Interviewer: The target is a DinB family protein from Bacteroidota: MNNNEQNNSMELTYLLKHQQDKNLDVISTILANNAFWKIFPPEDVEVLSWKVLIGLGHVVTLRFAVSRLREVNLAIERGAWGAFDTEAYSTYDYLQVWQEKAEK

The starting design is an 86-residue minibinder: SLEEELERLYNKGVSLFERRVEEAIREGRWDELVEVEVPAPRLLDEDGLYPVIVFTANRASGIVLKTYPYSEEEYFEKAEELKRLV

Modelled complex:
Amino acid sequence: MNNNEQNNSMELTYLLKHQQDKNLDVISTILANNAFWKIFPPEDVEVLSWKVLIGLGHVVTLRFAVSRLREVNLAIERGAWGAFDTEAYSTYDYLQVWQEKAEK
Amino acid sequence: SLEEELERLYNKGVSLFERRVEEAIREGRWDELVEVEVPAPRLLDEDGLYPVIVFTANRASGIVLKTYPYSEEEYFEKAEELKRLV
């Protein structure tokens, strides 16, 4: 079943892994110099979840209009380069699916 | 400026990826991997490394993006390769 907004939106989960050769103070400095916390995520991008894997980096799940893919990824590259190694994956919410399965 | 040129190229690269995904779906080839390498624009190169994003997609994985570090020479080689495609 489709909603008009859901048909035009995508969900991506970004894995922002700390570069191993940099301590957290250096990473913080790079992010500040790149204005990461100001530019990412862009305005009106929905943040579904933002967690830190302790010892690894950030896992951030975003929902945004498919037409904004280039903008969101540009913000990552401009803000995170030098501090994070970045990957993104298509994801969907399994919590509801699991709850329904567990109710059987 | 170089920055503006690289940003325009980045936008064209993402558009190419989007078009190839749409074509693959329309033509019944969505099981095959669509891949486009797109240099991300960067103003400063003090690290000696430049970001290239590999955009991939197919039915099985959806969209997967990974950013790789390249030397200046390799980065601009990737930029020239993309220019020939767009």

Where do they meet?

Designer: The binder's third strand, from I63 to T67, pairs through backbone hydrogen bonds with target T86, A88 and S90. Its first helix lies against the target helix bearing R70, L74 and R78, while binder R42, P51, T67 and P69 gather around target W81. All structures and binding outcomes here are predicted by a computational model, not measured.

Interviewer: The first trial makes two binder substitutions, E7K and A40M. What happens?

Designer: E7 forms a salt bridge with target R78, and A40 rests against target E77. The pair is strongly disfavored by the calculation. M40 reaches target L74 as well as E77, but K7 finds no steady partner, and binder Y10, L49 and I53 each lose a contact. Placing a positive charge near an arginine may be part of the cost.

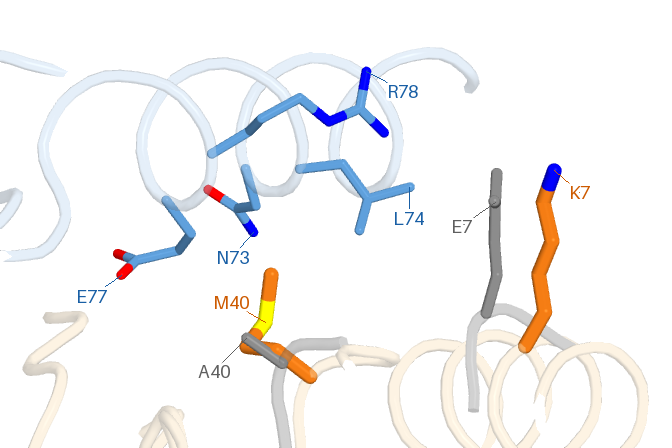
E7K and A40M near target L74, E77 and R78, with old side chains in gray, new ones in orange and target residues in blue. Dashes in these pictures mark polar contacts in a single prediction; the text counts only contacts that most of the models share.

Interviewer: What about I63E with V64G?

Designer: In the third strand, I63 touches target L12 and pairs with S90, while V64 lies against target Y89. This variant is predicted to bind far worse, and the model cannot place it reliably. A charge on a nonpolar patch and a flexible glycine could each unsettle the strand pairing.

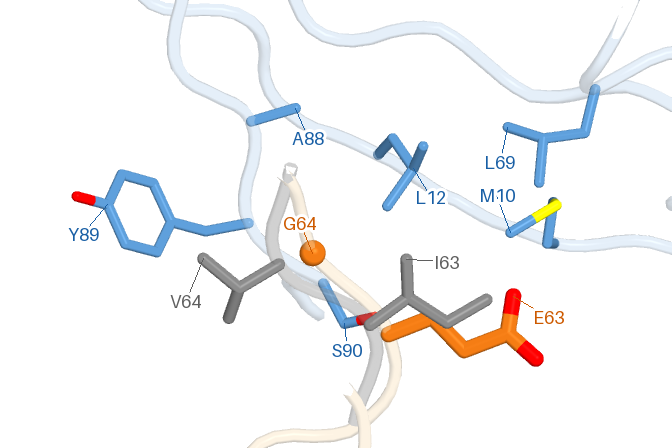
I63E and V64G beside target L12, Y89 and S90.

Interviewer: And I53K with K66Y?

Designer: I53, in the second strand, leans on target E77, and K66, in the third, on target E87. By the model, binding is much less likely. No dependable pose emerges, so the cause is unclear, though lysine may be a poor substitute for isoleucine's packing, even beside an acid.

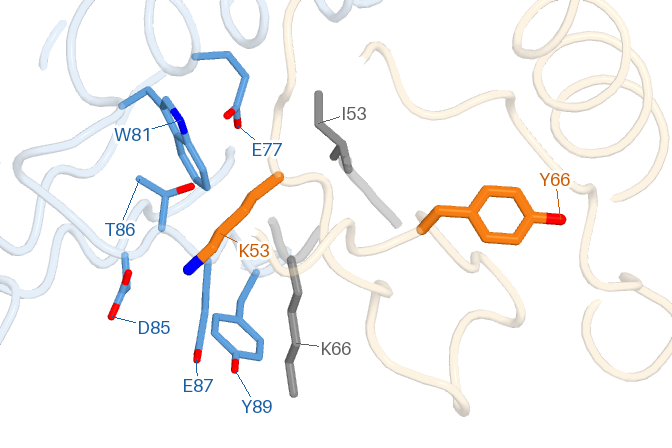
I53K and K66Y, overlaid on the earlier design's pose, near target E77, W81 and E87.

Interviewer: How do L49R and I63L fare?

Designer: The backbone of loop residue L49 hydrogen-bonds to target W81, and I63 sits on target L12. Predicted binding is about the same, so the start remains the incumbent, the best design so far. L63 keeps the strand pairing and adds target M10 and L69. R49 gains a hydrogen bond to target Q19 but approaches the positive K22, which may offset the gains.

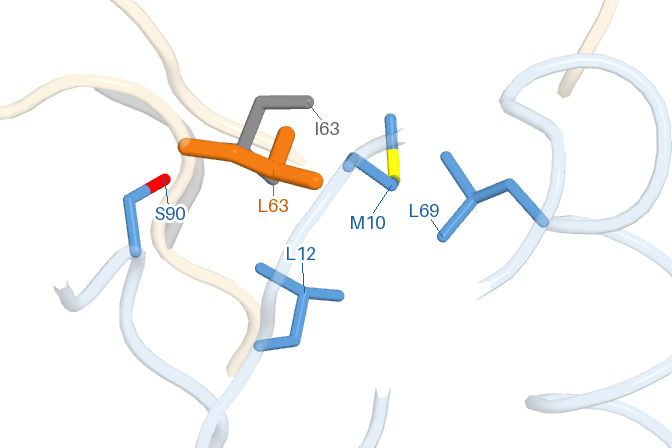
I63L among target M10, L12, L69 and S90.

Interviewer: What comes of Y50M with I53Y?

Designer: Both are in the second strand, where Y50 grazes target W81 and I53 meets target E77. The calculation heavily disfavors them and leaves the binder's placement uncertain. A ring may be too bulky at 53, or Y50 may support the binder's own fold.

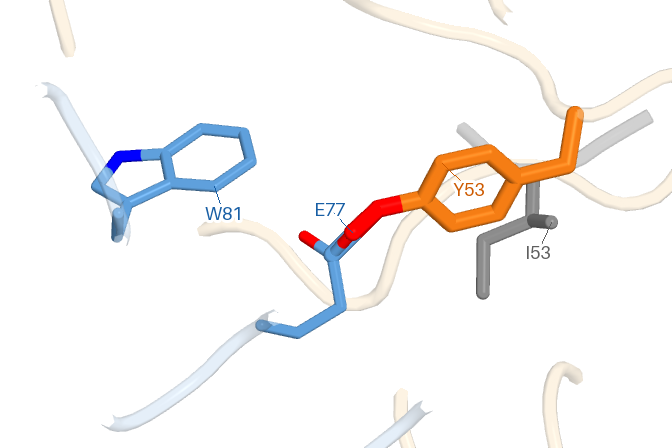
I53Y beside target E77 and W81.

Interviewer: Take P51V with L65E.

Designer: P51 sits against target W81. L65 touches target N73 and A88, pairing backbones with the latter. Predicted binding is far worse, with no trustworthy pose to inspect. Burying a carboxylate in the middle of the paired strand is a plausible penalty, although losing the proline may also matter.

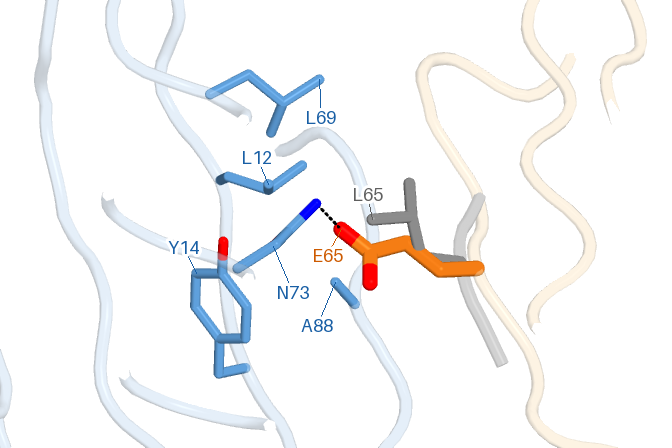
L65E near target L12, Y14, N73 and A88.

Interviewer: What do P41E and Y50F do?

Designer: Loop residue P41 contacts target L74, and Y50 lies at the fringe of target W81. The model finds this variant much less likely to bind and settles on no clear arrangement. Glutamate would put charge against a leucine and loosen the loop, but its effect cannot be separated from losing the tyrosine hydroxyl.

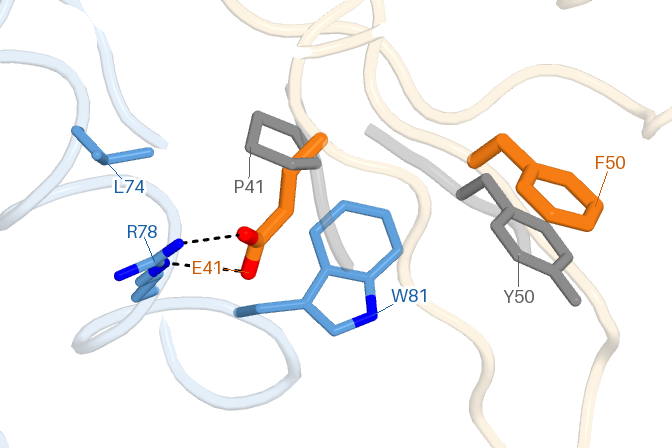
P41E and Y50F with target L74, R78 and W81.

Interviewer: And Y10F with K66R?

Designer: Y10, in the first helix, nestles against target R70 and L74 and hydrogen-bonds to their backbone. K66 touches target E87. Conservative as they look, these substitutions are strongly disfavored by the calculation, and the pose becomes unreliable. Phenylalanine lacks the hydroxyl for those bonds, a likely cost, though R66 could contribute.

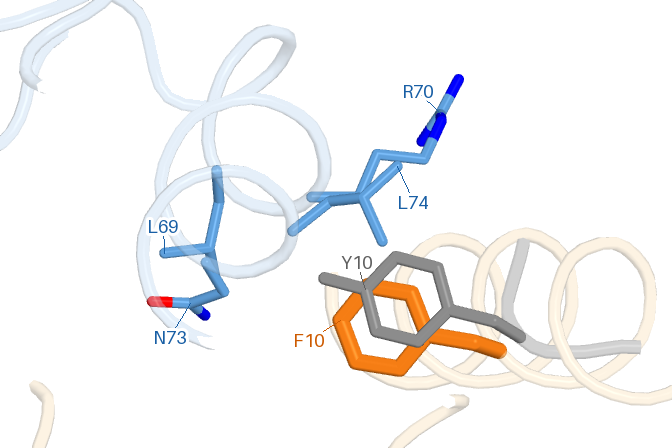
Y10F against target R70, N73 and L74.

Interviewer: Suppose I63L is paired with N11D.

Designer: N11 has a backbone hydrogen bond with target R70, and I63 contacts target L12 and S90. The calculation is essentially indifferent, and the incumbent stays. D11 keeps its bond and now rests on target R70, while L63 again reaches target M10 and L69. Extra contacts need not improve a prediction.

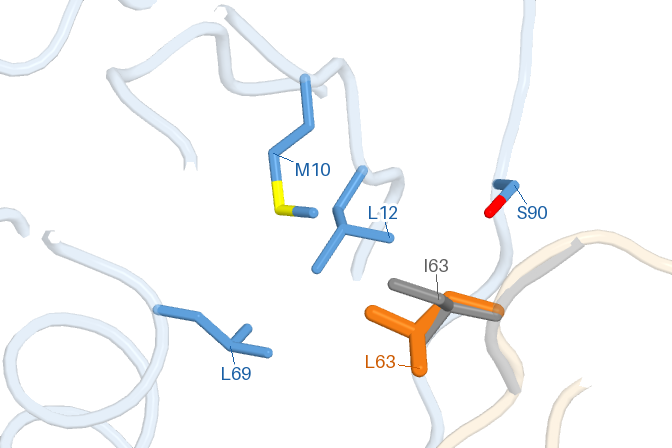
I63L with target M10, L12, L69 and S90.

Interviewer: What about L44P and D47R?

Designer: Neither loop residue has a steady target contact. The variant is predicted to bind better and becomes the incumbent. P44 only brushes target W81, and R47 sits near the like-charged target K22, which hardly explains a gain. However, binder E46 now forms a salt bridge with K22, despite nearing target D21, and binder R42 settles against target R78. The benefit may come from reshaping the loop.

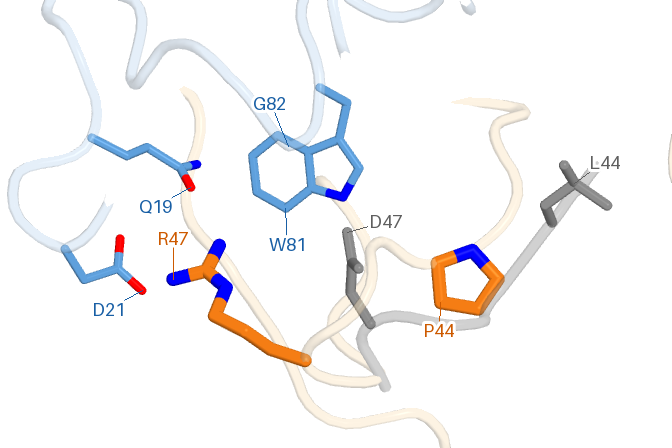
L44P and D47R near target Q19, D21, W81 and G82.

Interviewer: On that background, how do R42D and F55N fare?

Designer: R42 lies against target R78 and W81 and hydrogen-bonds to target N34 and the backbone of E77 and R78. F55, in the second strand, skims target L69 and N73. By the model, this pair is less likely to bind. D42 loses the hydrogen bonds and the tryptophan contact and brings its charge close to target E77, while N55 has no lasting contact. Repulsion and lost packing may both count.

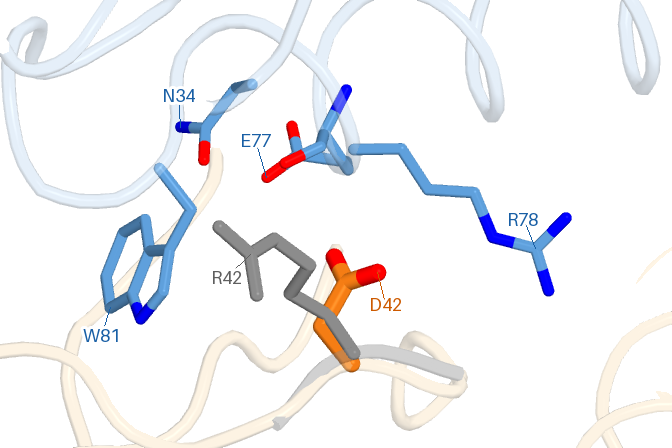
R42D among target N34, E77, R78 and W81.

Interviewer: And E18L with L49Y?

Designer: E18, in the first helix, forms a salt bridge with target R70, and L49 bonds to target W81 through its backbone. The calculation favors the pair, so both carry forward. Y49 keeps that bond. L18 covers target V66 and L69, and binder V14 and F17 also close onto L69. This nonpolar cluster seems to outweigh losing the salt bridge and hydrogen bonds from binder S15 and T67, though Y49 may share the credit.

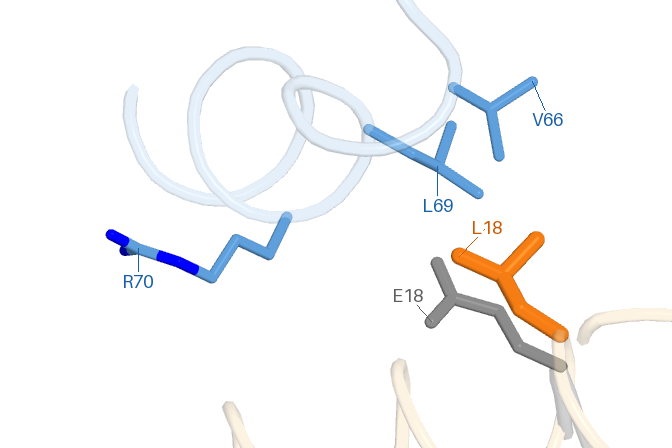
E18L beside target V66, L69 and R70.

Interviewer: What happens with E7M and Y10D?

Designer: E7 pairs with target R78, and Y10 holds target R70 and L74. This variant is predicted to bind far worse than the incumbent. M7 touches target L74, but the salt bridge and the tyrosine's contacts vanish, and D10 sits near the acidic target E77. Binder F17, P41 and Y49 lose contacts too, suggesting that this part of the helix steadies the wider interface.

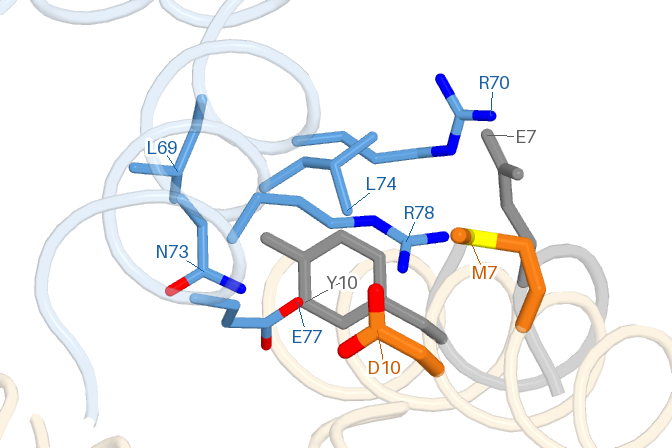
E7M and Y10D facing target R70, L74, E77 and R78.

Interviewer: How about E46G with Y50F?

Designer: E46 bridges to target K22, close to D21, and Y50 lightly touches target W81. The calculation disfavors this by a wide margin. Neither new residue keeps a steady contact, and binder R42 and Y49 lose hydrogen bonds to the target. Glycine removes the salt bridge and probably slackens the loop. Still, Y50F also appears in an earlier disfavored pair, so either could be responsible.

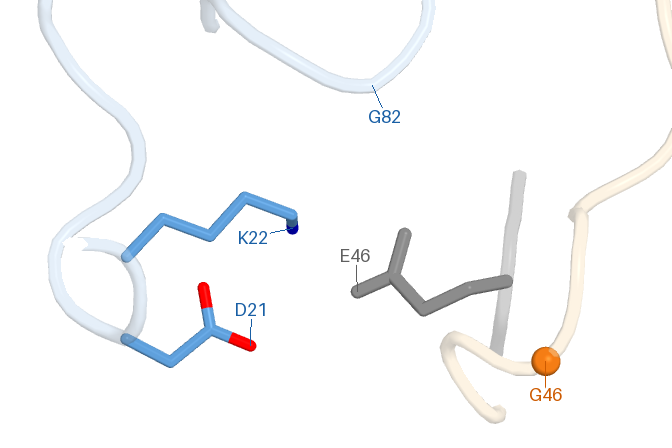
E46G near target D21, K22 and G82.

Interviewer: What of L18S with G62S?

Designer: L18 covers target V66 and L69, while G62, in the third strand, just reaches target S90. Binding becomes much less likely, by the model. S62 remains marginal, S18 has no steady partner, and binder F55 leaves target N73. Serine is probably too small and polar for the patch that leucine fills.

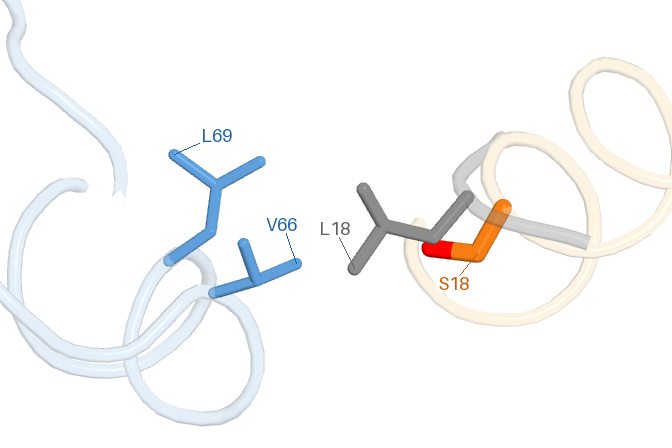
L18S opposite target V66 and L69.

Interviewer: And L18Y with P51I?

Designer: L18 occupies that same patch, and P51 rests on target W81. The pair is predicted to bind much worse, and no convincing pose results. Tyrosine may be too large at 18, or isoleucine may disturb the fit around the tryptophan.

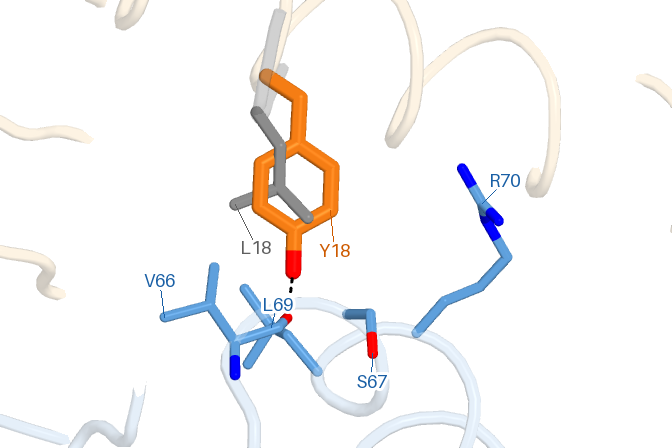
L18Y near target V66, S67, L69 and R70.

Interviewer: What about R42V with L65I?

Designer: In the incumbent, R42 lies across target E77, R78 and W81 and bonds to the R78 backbone. L65 touches and pairs with target A88. The calculation favors this variant, making it the incumbent. V42 keeps the packing without the hydrogen bond, and I65 keeps leucine's contacts, so contacts alone do not explain the gain. Perhaps these beta-branched side chains, which restrict backbone motion, steady the loop and strand.

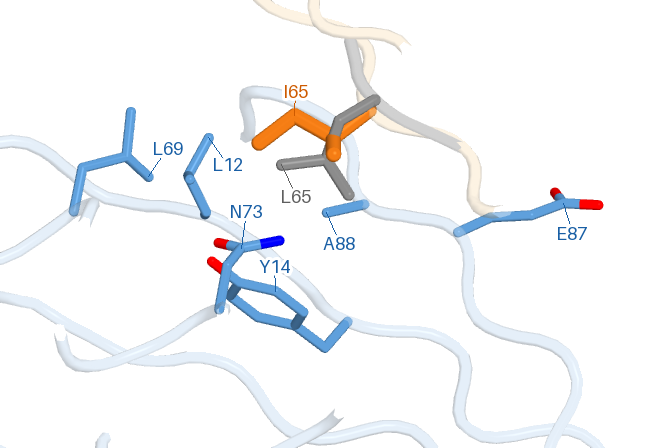
L65I among target L12, Y14, N73 and A88.

Interviewer: Which design ranks highest overall?

Designer: That one, carrying E18L, R42V, L44P, D47R, L49Y and L65I. It is predicted to bind far better than the start, with a confidently modelled interface. Its sequence is: SLEEELERLYNKGVSLFLRRVEEAIREGRWDELVEVEVPAPVLPDERGYYPVIVFTANRASGIVIKTYPYSEEEYFEKAEELKRLV

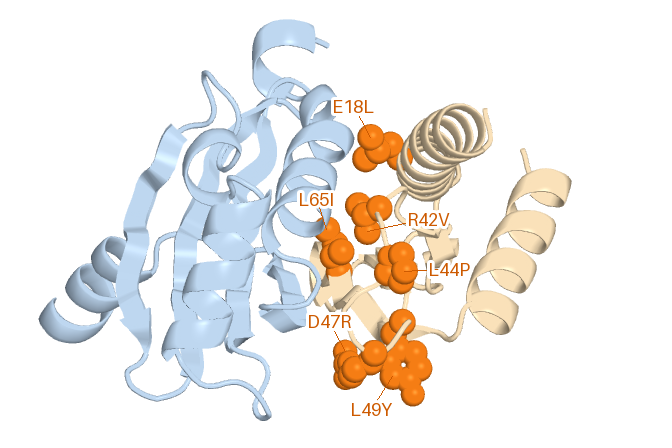
The final complex, with the target in pale blue, the binder in pale orange and side chains that differ from the start as orange spheres.

Interviewer: So what does this target want from a binder?

Designer: Every trial changes two residues, so single-position preferences are inferences. On the binder's first helix, the predictions favor glutamate at 7 for target R78, tyrosine at 10 for the target backbone at R70 and L74, and a medium-sized nonpolar residue, leucine, at 18 for target V66 and L69.

Along the third strand, they favor intact pairing with target T86, A88 and S90, supported by isoleucine or leucine at 63, valine at 64 and isoleucine at 65. Around target L74, E77 and W81, they favor compact binder side chains: P41, V42, P51, I53 and T67. The preferred loop carries P44 and R47, with E46 reaching target K22.

The predictions argue against charge at binder positions 10, 41, 53, 63 and 65, lysine at 7, aspartate at 42, glycine at 46 or 64, and serine or tyrosine at 18. They also favor keeping binder Y50 and K66, since every pair that alters either is strongly disfavored.